# Edits to a minibinder against Cas3

The target was the CRISPR-associated endonuclease Cas3 from Rhodocyclales.

Target sequence: MAERALAMGQGQALVHAPILALGGLIHDAGKADDYRYDPVTRHYRLSARGSLIGHRDTLQQWIAAAMAMHRVNLPETQYLGFIHALTAAKGAPPWLGLREPRSLEATILSMADRLSGEVDLYGQLAPETAGFGRYHPQLRGRAFVVGAEAGEGGASG

Starting binder sequence: MDKKEEKKEKQKELEKEVDKKFDEYDKESDDDESDEQRKFDRKFKKRLKRLLYKIISNNENFDIEFLKQLVKLFIAVYFLRRRFR

In silico complex, binder last:
Amino acid sequence: MAERALAMGQGQALVHAPILALGGLIHDAGKADDYRYDPVTRHYRLSARGSLIGHRDTLQQWIAAAMAMHRVNLPETQYLGFIHALTAAKGAPPWLGLREPRSLEATILSMADRLSGEVDLYGQLAPETAGFGRYHPQLRGRAFVVGAEAGEGGASG
Amino acid sequence: MDKKEEKKEKQKELEKEVDKKFDEYDKESDDDESDEQRKFDRKFKKRLKRLLYKIISNNENFDIEFLKQLVKLFIAVYFLRRRFR
């Protein structure tokens, strides 16, 4: 997600690239806290922390702790920009209590996160051959794949 | 100063900080850390370095000291969460 977000923000004068990129990377780490890897089953499971707190609130706790323990001091504007980029969600239902994005970093991160989820979903659910796959409730429909024609340029596709 | 040389210096400085921080936490790791976790940590460190390279290569206007603070914070959060999971 972080790499995708940085690419989406490239060339944008209003984007603070460090906040965007490291915000994306730390967001990915926070999502890992919602799930626990079980080495016996080799599967991820939703943790109690993920179920009861969620990754955004968990990240704020870790950031506050890390800043205190390691005496990291950020100027207020930069701190607000960093935390807002991690905690805002575009189009989230209001009852989740999430702020609408007010910065380009927050906006791009929200959209990149959505896109990363969609890419993963299509990677799991798309058919192996061109055409429509089977119905999937997660899509409320069938994934469609254009496919690679024999005349195309090799391994890119 | 040449922009290309300035970017190289910034990248070298940041990679040194990343290596330093990961080495600090590796020395403090308990013997119960798995080989799988150590492999994951090495891959994650490489991903972080690659991302920092992209930030520096494609952008001109950022405070290197702020980026150093964010990297320090990020690595601290990465290792801290494992102590409390």
């Amino acid at each position: 997600m972080a790499e995708r977000a940085l690419a989406m923000g490239q060339g944008q004068a209003l984007v603070h690239a460090p906040i965007l990129a490291l915000g994306g990377l730390i967001h990915d780490a926070g999502k890992a806290d919602d799930y626990r890897y079980d080495p016996v089953t080799r599967h991820y499971r939703l943790s109690a922390r993920g179920s009861l707190i969620g990754h955004r609130d968990t990240l704020q706790q870790w950031i506050a702790a890390a800043m205190a323990m390691h005496r990291v001091n950020l100027p207020e504007t930069q701190y607000l920009g960093f935390i807002h980029a991690l905690t805002a969600a575009k189009g989230a239902p209001p009852w989740l209590g999430l702020r609408e994005p007010r910065s380009l970093e927050a906006t791009i991160l929200s959209m990149a996160d959505r896109l990363s989820g969609e890419v993963d979903l299509y990677g799991q659910l798309a058919p192996e051959t061109a055409g429509f796959g089977r119905y999937h409730p997660q899509l409320r429909g069938r994934a469609f794949v254009v496919g690679a024609e024999a005349g195309e340029g090799g391994a890119s596709g | 100063m040449d922009k290309k040389e300035e970017k190289k210096e910034k990248q070298k400085e940041l990679e040194k900080e990343v290596d330093k921080k990961f080495d600090e936490y590796d020395k403090e790791s308990d013997d119960d850390e798995s080989d799988e976790q150590r492999k994951f940590d090495r891959k994650f460190k490489k991903r972080l370095k690659r991302l920092l390279y992209k930030i520096i290569s494609n952008n001109e206007n950022f405070d290197i000291e702020f980026l150093k603070q964010l990297v320090k914070l990020f690595i601290a959060v990465y290792f801290l969460r494992r102590r409390f999971r």

All structures and binding effects described here are computed predictions, not experimental findings.

1. The first candidate carried N58Q, N59Y and K72M. Binder N58 and N59 had grazed target Q10 and A17, while K72 had hydrogen-bonded to the target H70 backbone and touched V72. The edits impaired predicted binding relative to the parent sequence, the best design so far, and were dropped. No reliable complex emerged, but methionine's side chain could not have kept that hydrogen bond.

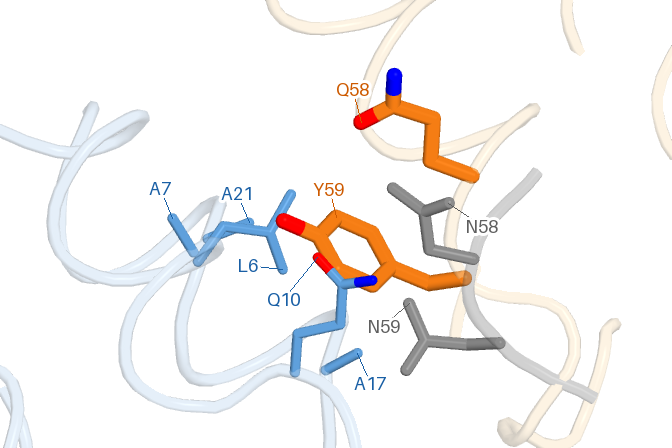
N59Y and N58Q, overlaid on the parent's pose (old side chains gray, new orange), with target L6, A7, Q10, A17 and A21 (blue). The close-ups each come from a single predicted structure, whose polar contacts are dashed; the description keeps to bonds found in a majority of the models.

2. Q69Y and F74Y replaced a glutamine that had skimmed target V72, N73 and L74 and a phenylalanine resting on target L25 and I26. This binder was predicted to underperform the parent sequence by far. Its placement was uncertain, and neither tyrosine could be blamed individually.

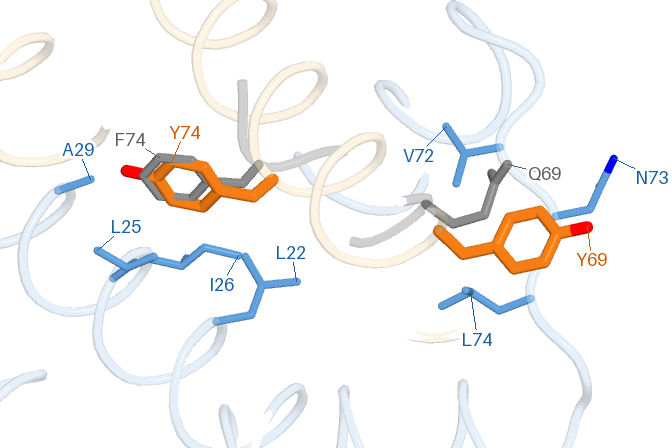
F74Y and Q69Y with target L22, L25, I26, A29, V72, N73 and L74.

3. R47I accompanied L73M. Binder R47 had formed salt bridges with target E3 and D28 and touched L25; binder L73 had nestled against target I63, A66, M67 and F82. Modelled association was disfavored relative to the parent sequence. The new contacts were unresolved, although losing the salt bridges was a plausible cause.

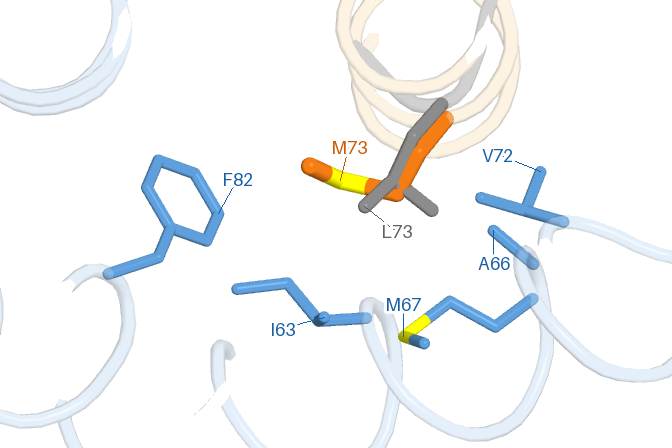
L73M with target I63, A66, M67, V72 and F82.

4. R47H and L73F altered the same positions, while F62L replaced a loop residue lying on target P18. Once edited, the binder was expected to grip far more loosely than the parent sequence. No dependable arrangement was found. Histidine, short and mostly uncharged, probably substituted poorly for arginine.

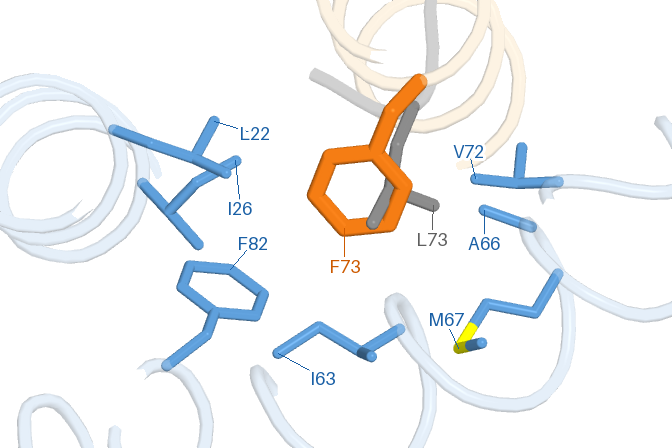
L73F with target L22, I26, I63, A66, M67, V72 and F82.

5. F66I and F84N removed aromatic rings from the binder's third helix. F66 had contacted target H16, P18, I19, L74 and Q78, and F84 target W62. The predicted consequence for complex formation was a gain, and this candidate became the parent sequence. I66 met target P75 and Q78, N84 grazed target R49 and W62, and binder Q69 gained a hydrogen bond to the target N73 backbone. Smaller side chains may have let the helix settle better, though neither edit was isolated.

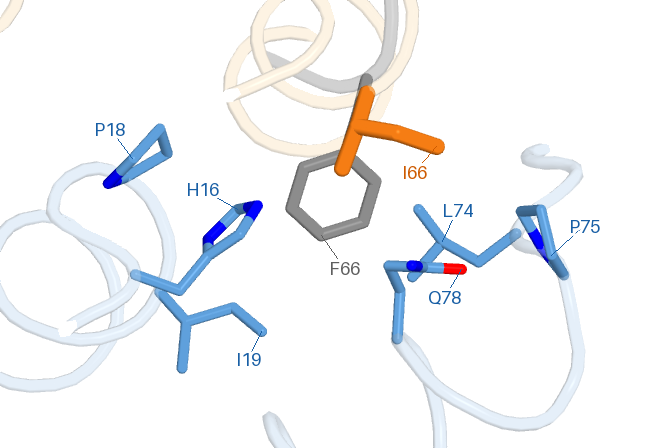
F66I with target H16, P18, I19, L74, P75 and Q78.

6. N58L was paired with Q69E. Binder N58 had brushed target Q10, and Q69 had lain against target N73 and L74. The pair weakened computed binding and was discarded. Both positions kept their contacts, including the backbone hydrogen bond, so these did not explain the loss.

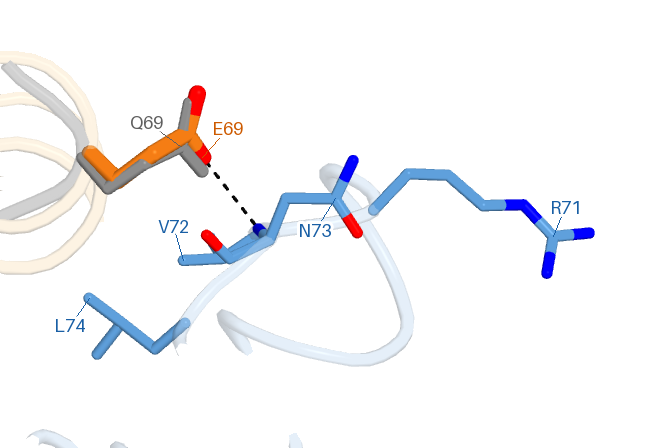
Q69E with target R71, V72, N73 and L74.

7. L51V shortened a residue touching target E3, A21 and L25, and F74Y added a hydroxyl to the ring beside target L25 and I26. This binder was predicted to outbind the parent sequence and replaced it. V51 lost target A21, while Y74 and binder L70 both gained target L22. Fuller coverage of this hydrophobic patch may have helped. Candidate 2's loss thus probably reflected Q69Y or the different surrounding sequence.

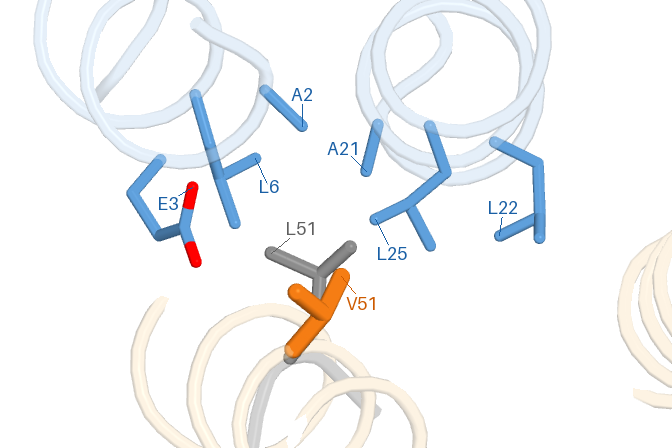
L51V with target A2, E3, L6, A21, L22 and L25.

8. I55A and I56V trimmed the binder's second helix. I55 had contacted target L6, P18 and A21, whereas I56 had no stable target partner. Predicted association was strongly disfavored relative to the parent sequence. A55 touched target L6 and A17 but lost P18 and A21, suggesting that alanine left this nonpolar site underfilled.

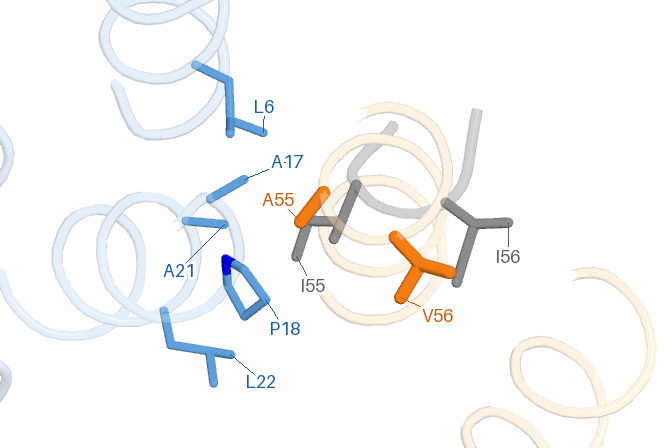
I55A and I56V with target L6, A17, P18, A21 and L22.

9. V51I, L67Q and K72V came together. Binder V51 had touched target E3 and L25, and L67 target P18; K72 had hydrogen-bonded to the target backbone at H70 and R71. With these edits, the modelled grip was much looser than that of the parent sequence. I51 added target A2, Q67 stayed on target P18, and binder V72 lost the hydrogen bonds. That loss, or a polar amide against proline, could have been responsible.

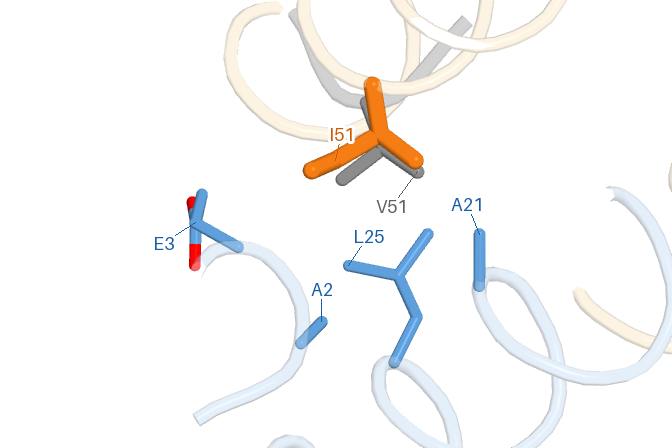
V51I with target A2, E3, A21 and L25.

10. E28D, R47M and Y74K changed a glutamate grazing target H70, the arginine bridging target E3 and D28, and the tyrosine covering target L22, L25 and I26. The computed effect on complex formation was a large loss. No trustworthy placement resulted, but removing salt bridges and bringing charge to a hydrophobic patch were both likely penalties.

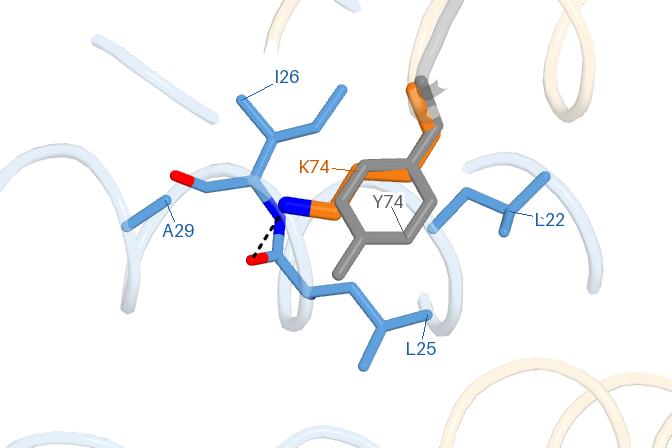
Y74K with target L22, L25, I26 and A29.

11. L67F and V77L enlarged residues that had rested on target P18 and W62, respectively. They greatly impaired predicted binding. F67 added target L22, and L77 added target I26, I63 and A66, yet binder R47, I66 and L73 lost contacts. The extra bulk may have disturbed the fit elsewhere.

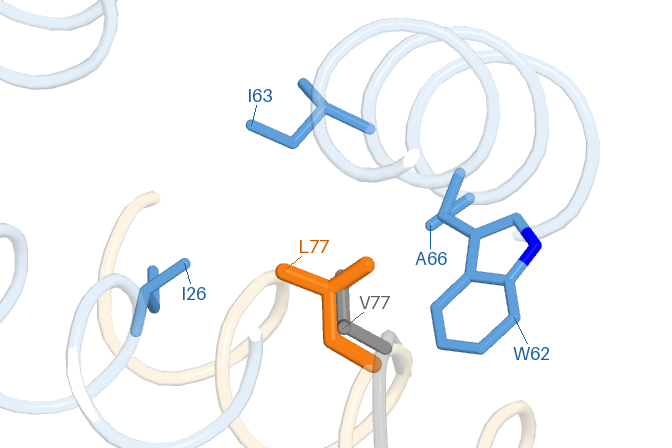
V77L with target I26, W62, I63 and A66.

12. This candidate combined I66M, L67F and Q69E. Binder I66 had touched target L74, P75 and Q78, with L67 on target P18 and Q69 bonded to target N73. The binder fell far short of the parent sequence in predicted affinity. M66 lost target L74, F67 again reached target L22, and E69 kept its bond, while binder K72 lost hold of target H70. L67F and Q69E had each appeared in an earlier loss, making both suspects.

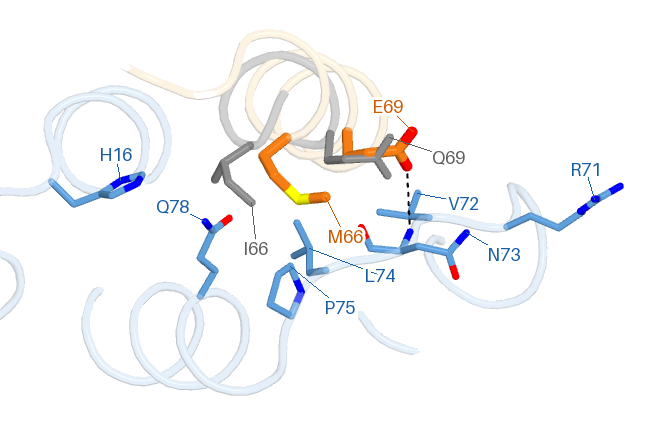
I66M and Q69E with target H16, R71, V72, N73, L74, P75 and Q78.

13. L70F, Y74F and L80M were made together. Binder L70 had sat among target P18, I19, L22, L74 and F82, Y74 on target L22, L25 and I26, and L80 on target W62, A65, A66 and M69. Computed association was less favorable than for the parent sequence. The new residues lost target P18, L22 and M69, respectively, suggesting a poorer fit despite their hydrophobicity.

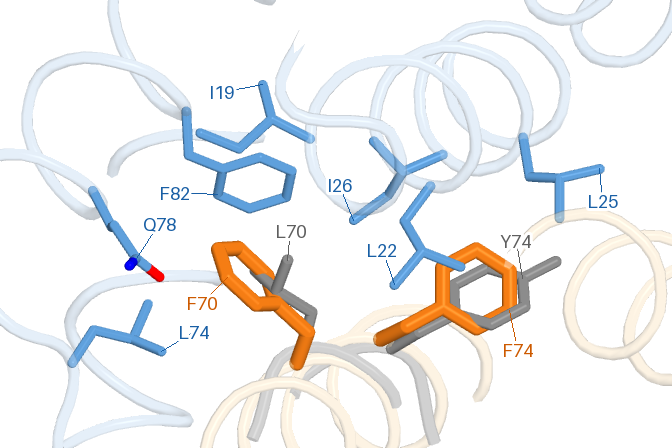
L70F and Y74F with target I19, L22, L25, I26, L74, Q78 and F82.

14. V51A shrank the residue on target E3 and L25, and N59F enlarged the loop residue on target A17. Once both were made, the expected grip was far weaker than that of the parent sequence. The complex could not be modelled reliably. Alanine may have been too small, although N59F could also have contributed.

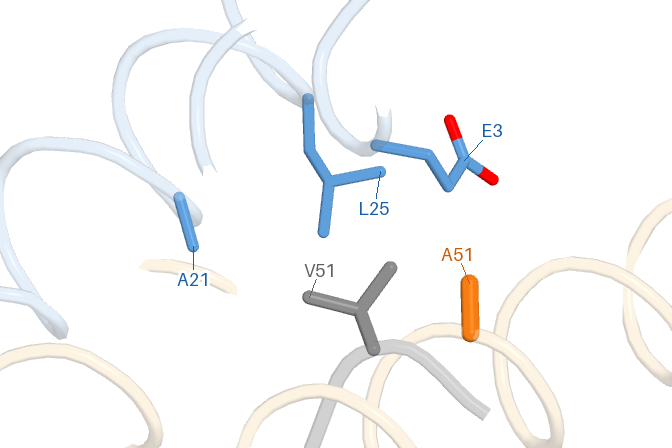
V51A, overlaid on the parent's pose, with target E3, A21 and L25.

15. E15V accompanied R81P. Binder E15 had no persistent target contact, whereas R81 had formed a salt bridge with target D33, hydrogen-bonded to the A29 backbone and leaned on W62. The predicted result for complex formation was a loss. P81 retained only target W62; proline gave up the polar interactions and may also have strained the helix.

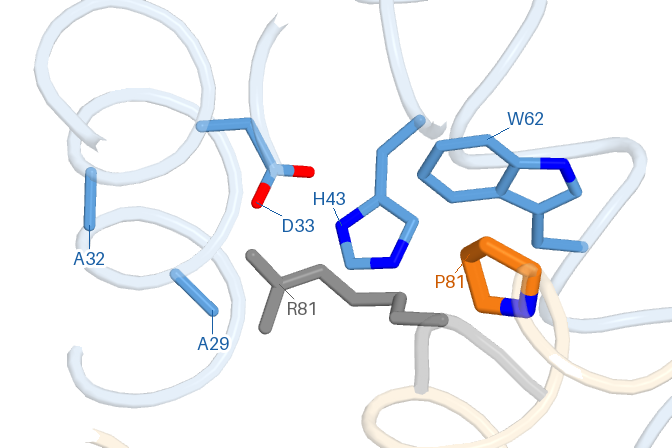
R81P with target A29, A32, D33, H43 and W62.

16. D26L, F44M and N59Y were combined. Of the old residues, only N59 had steadily touched the target, at A17. The edits improved predicted binding over the parent sequence and were retained. Y59 hydrogen-bonded to the target backbone at L6, G9 and Q10 and lay against those residues, V15 and A17. L26 and M44 made no lasting contact, so Y59 was the likeliest contributor, although it was never tested alone and had accompanied a loss with different partners in candidate 1.

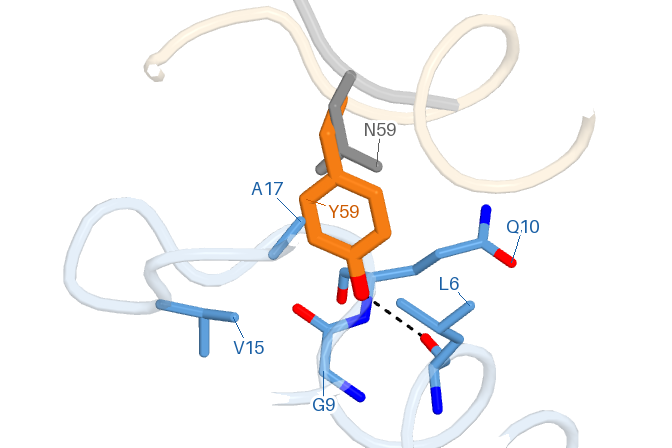
N59Y with target L6, G9, Q10, V15 and A17.

Candidate 16 was the best overall and was predicted to bind far better than the starting design. It carried D26L, F44M, L51V, N59Y, F66I, F74Y and F84N.

Final binder sequence: MDKKEEKKEKQKELEKEVDKKFDEYLKESDDDESDEQRKFDRKMKKRLKRVLYKIISNYENFDIEILKQLVKLYIAVYFLRRRNR

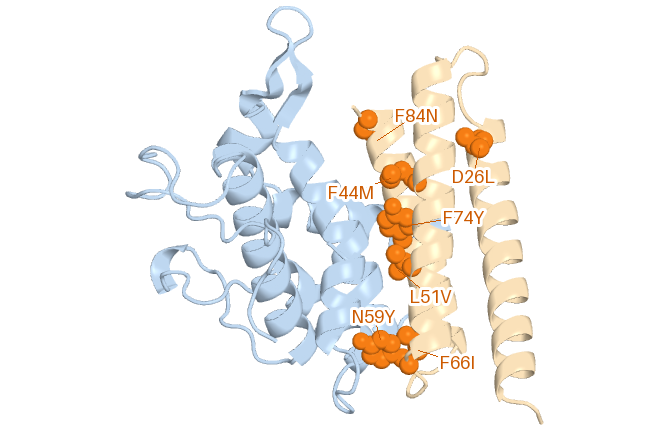
The final complex, with the target pale blue, the binder pale orange and side chains differing from the start as orange spheres.

The predictions favored a hydrophobic binder face with closely matched side-chain sizes. V51 and I55 covered target L6, A21 and L25; L67, L70 and Y74 covered the stretch from target P18 to I26; and I66 met target P75 and Q78. Binder L73, V77 and L80 lined the target helix bearing W62.

Around this face, the favored designs kept arginines at binder positions 47 and 81, opposite target E3, D28 and D33, and had Y59, Q69 and K72 hydrogen-bonding to the target backbone. The predictions argued against replacing those arginines or K72, and against alanine at 51 or 55, lysine at 74, glutamine at 67, glutamate at 69, and added bulk at 67, 70, 73 or 77. Because every candidate combined several edits, each single-position preference remained an inference.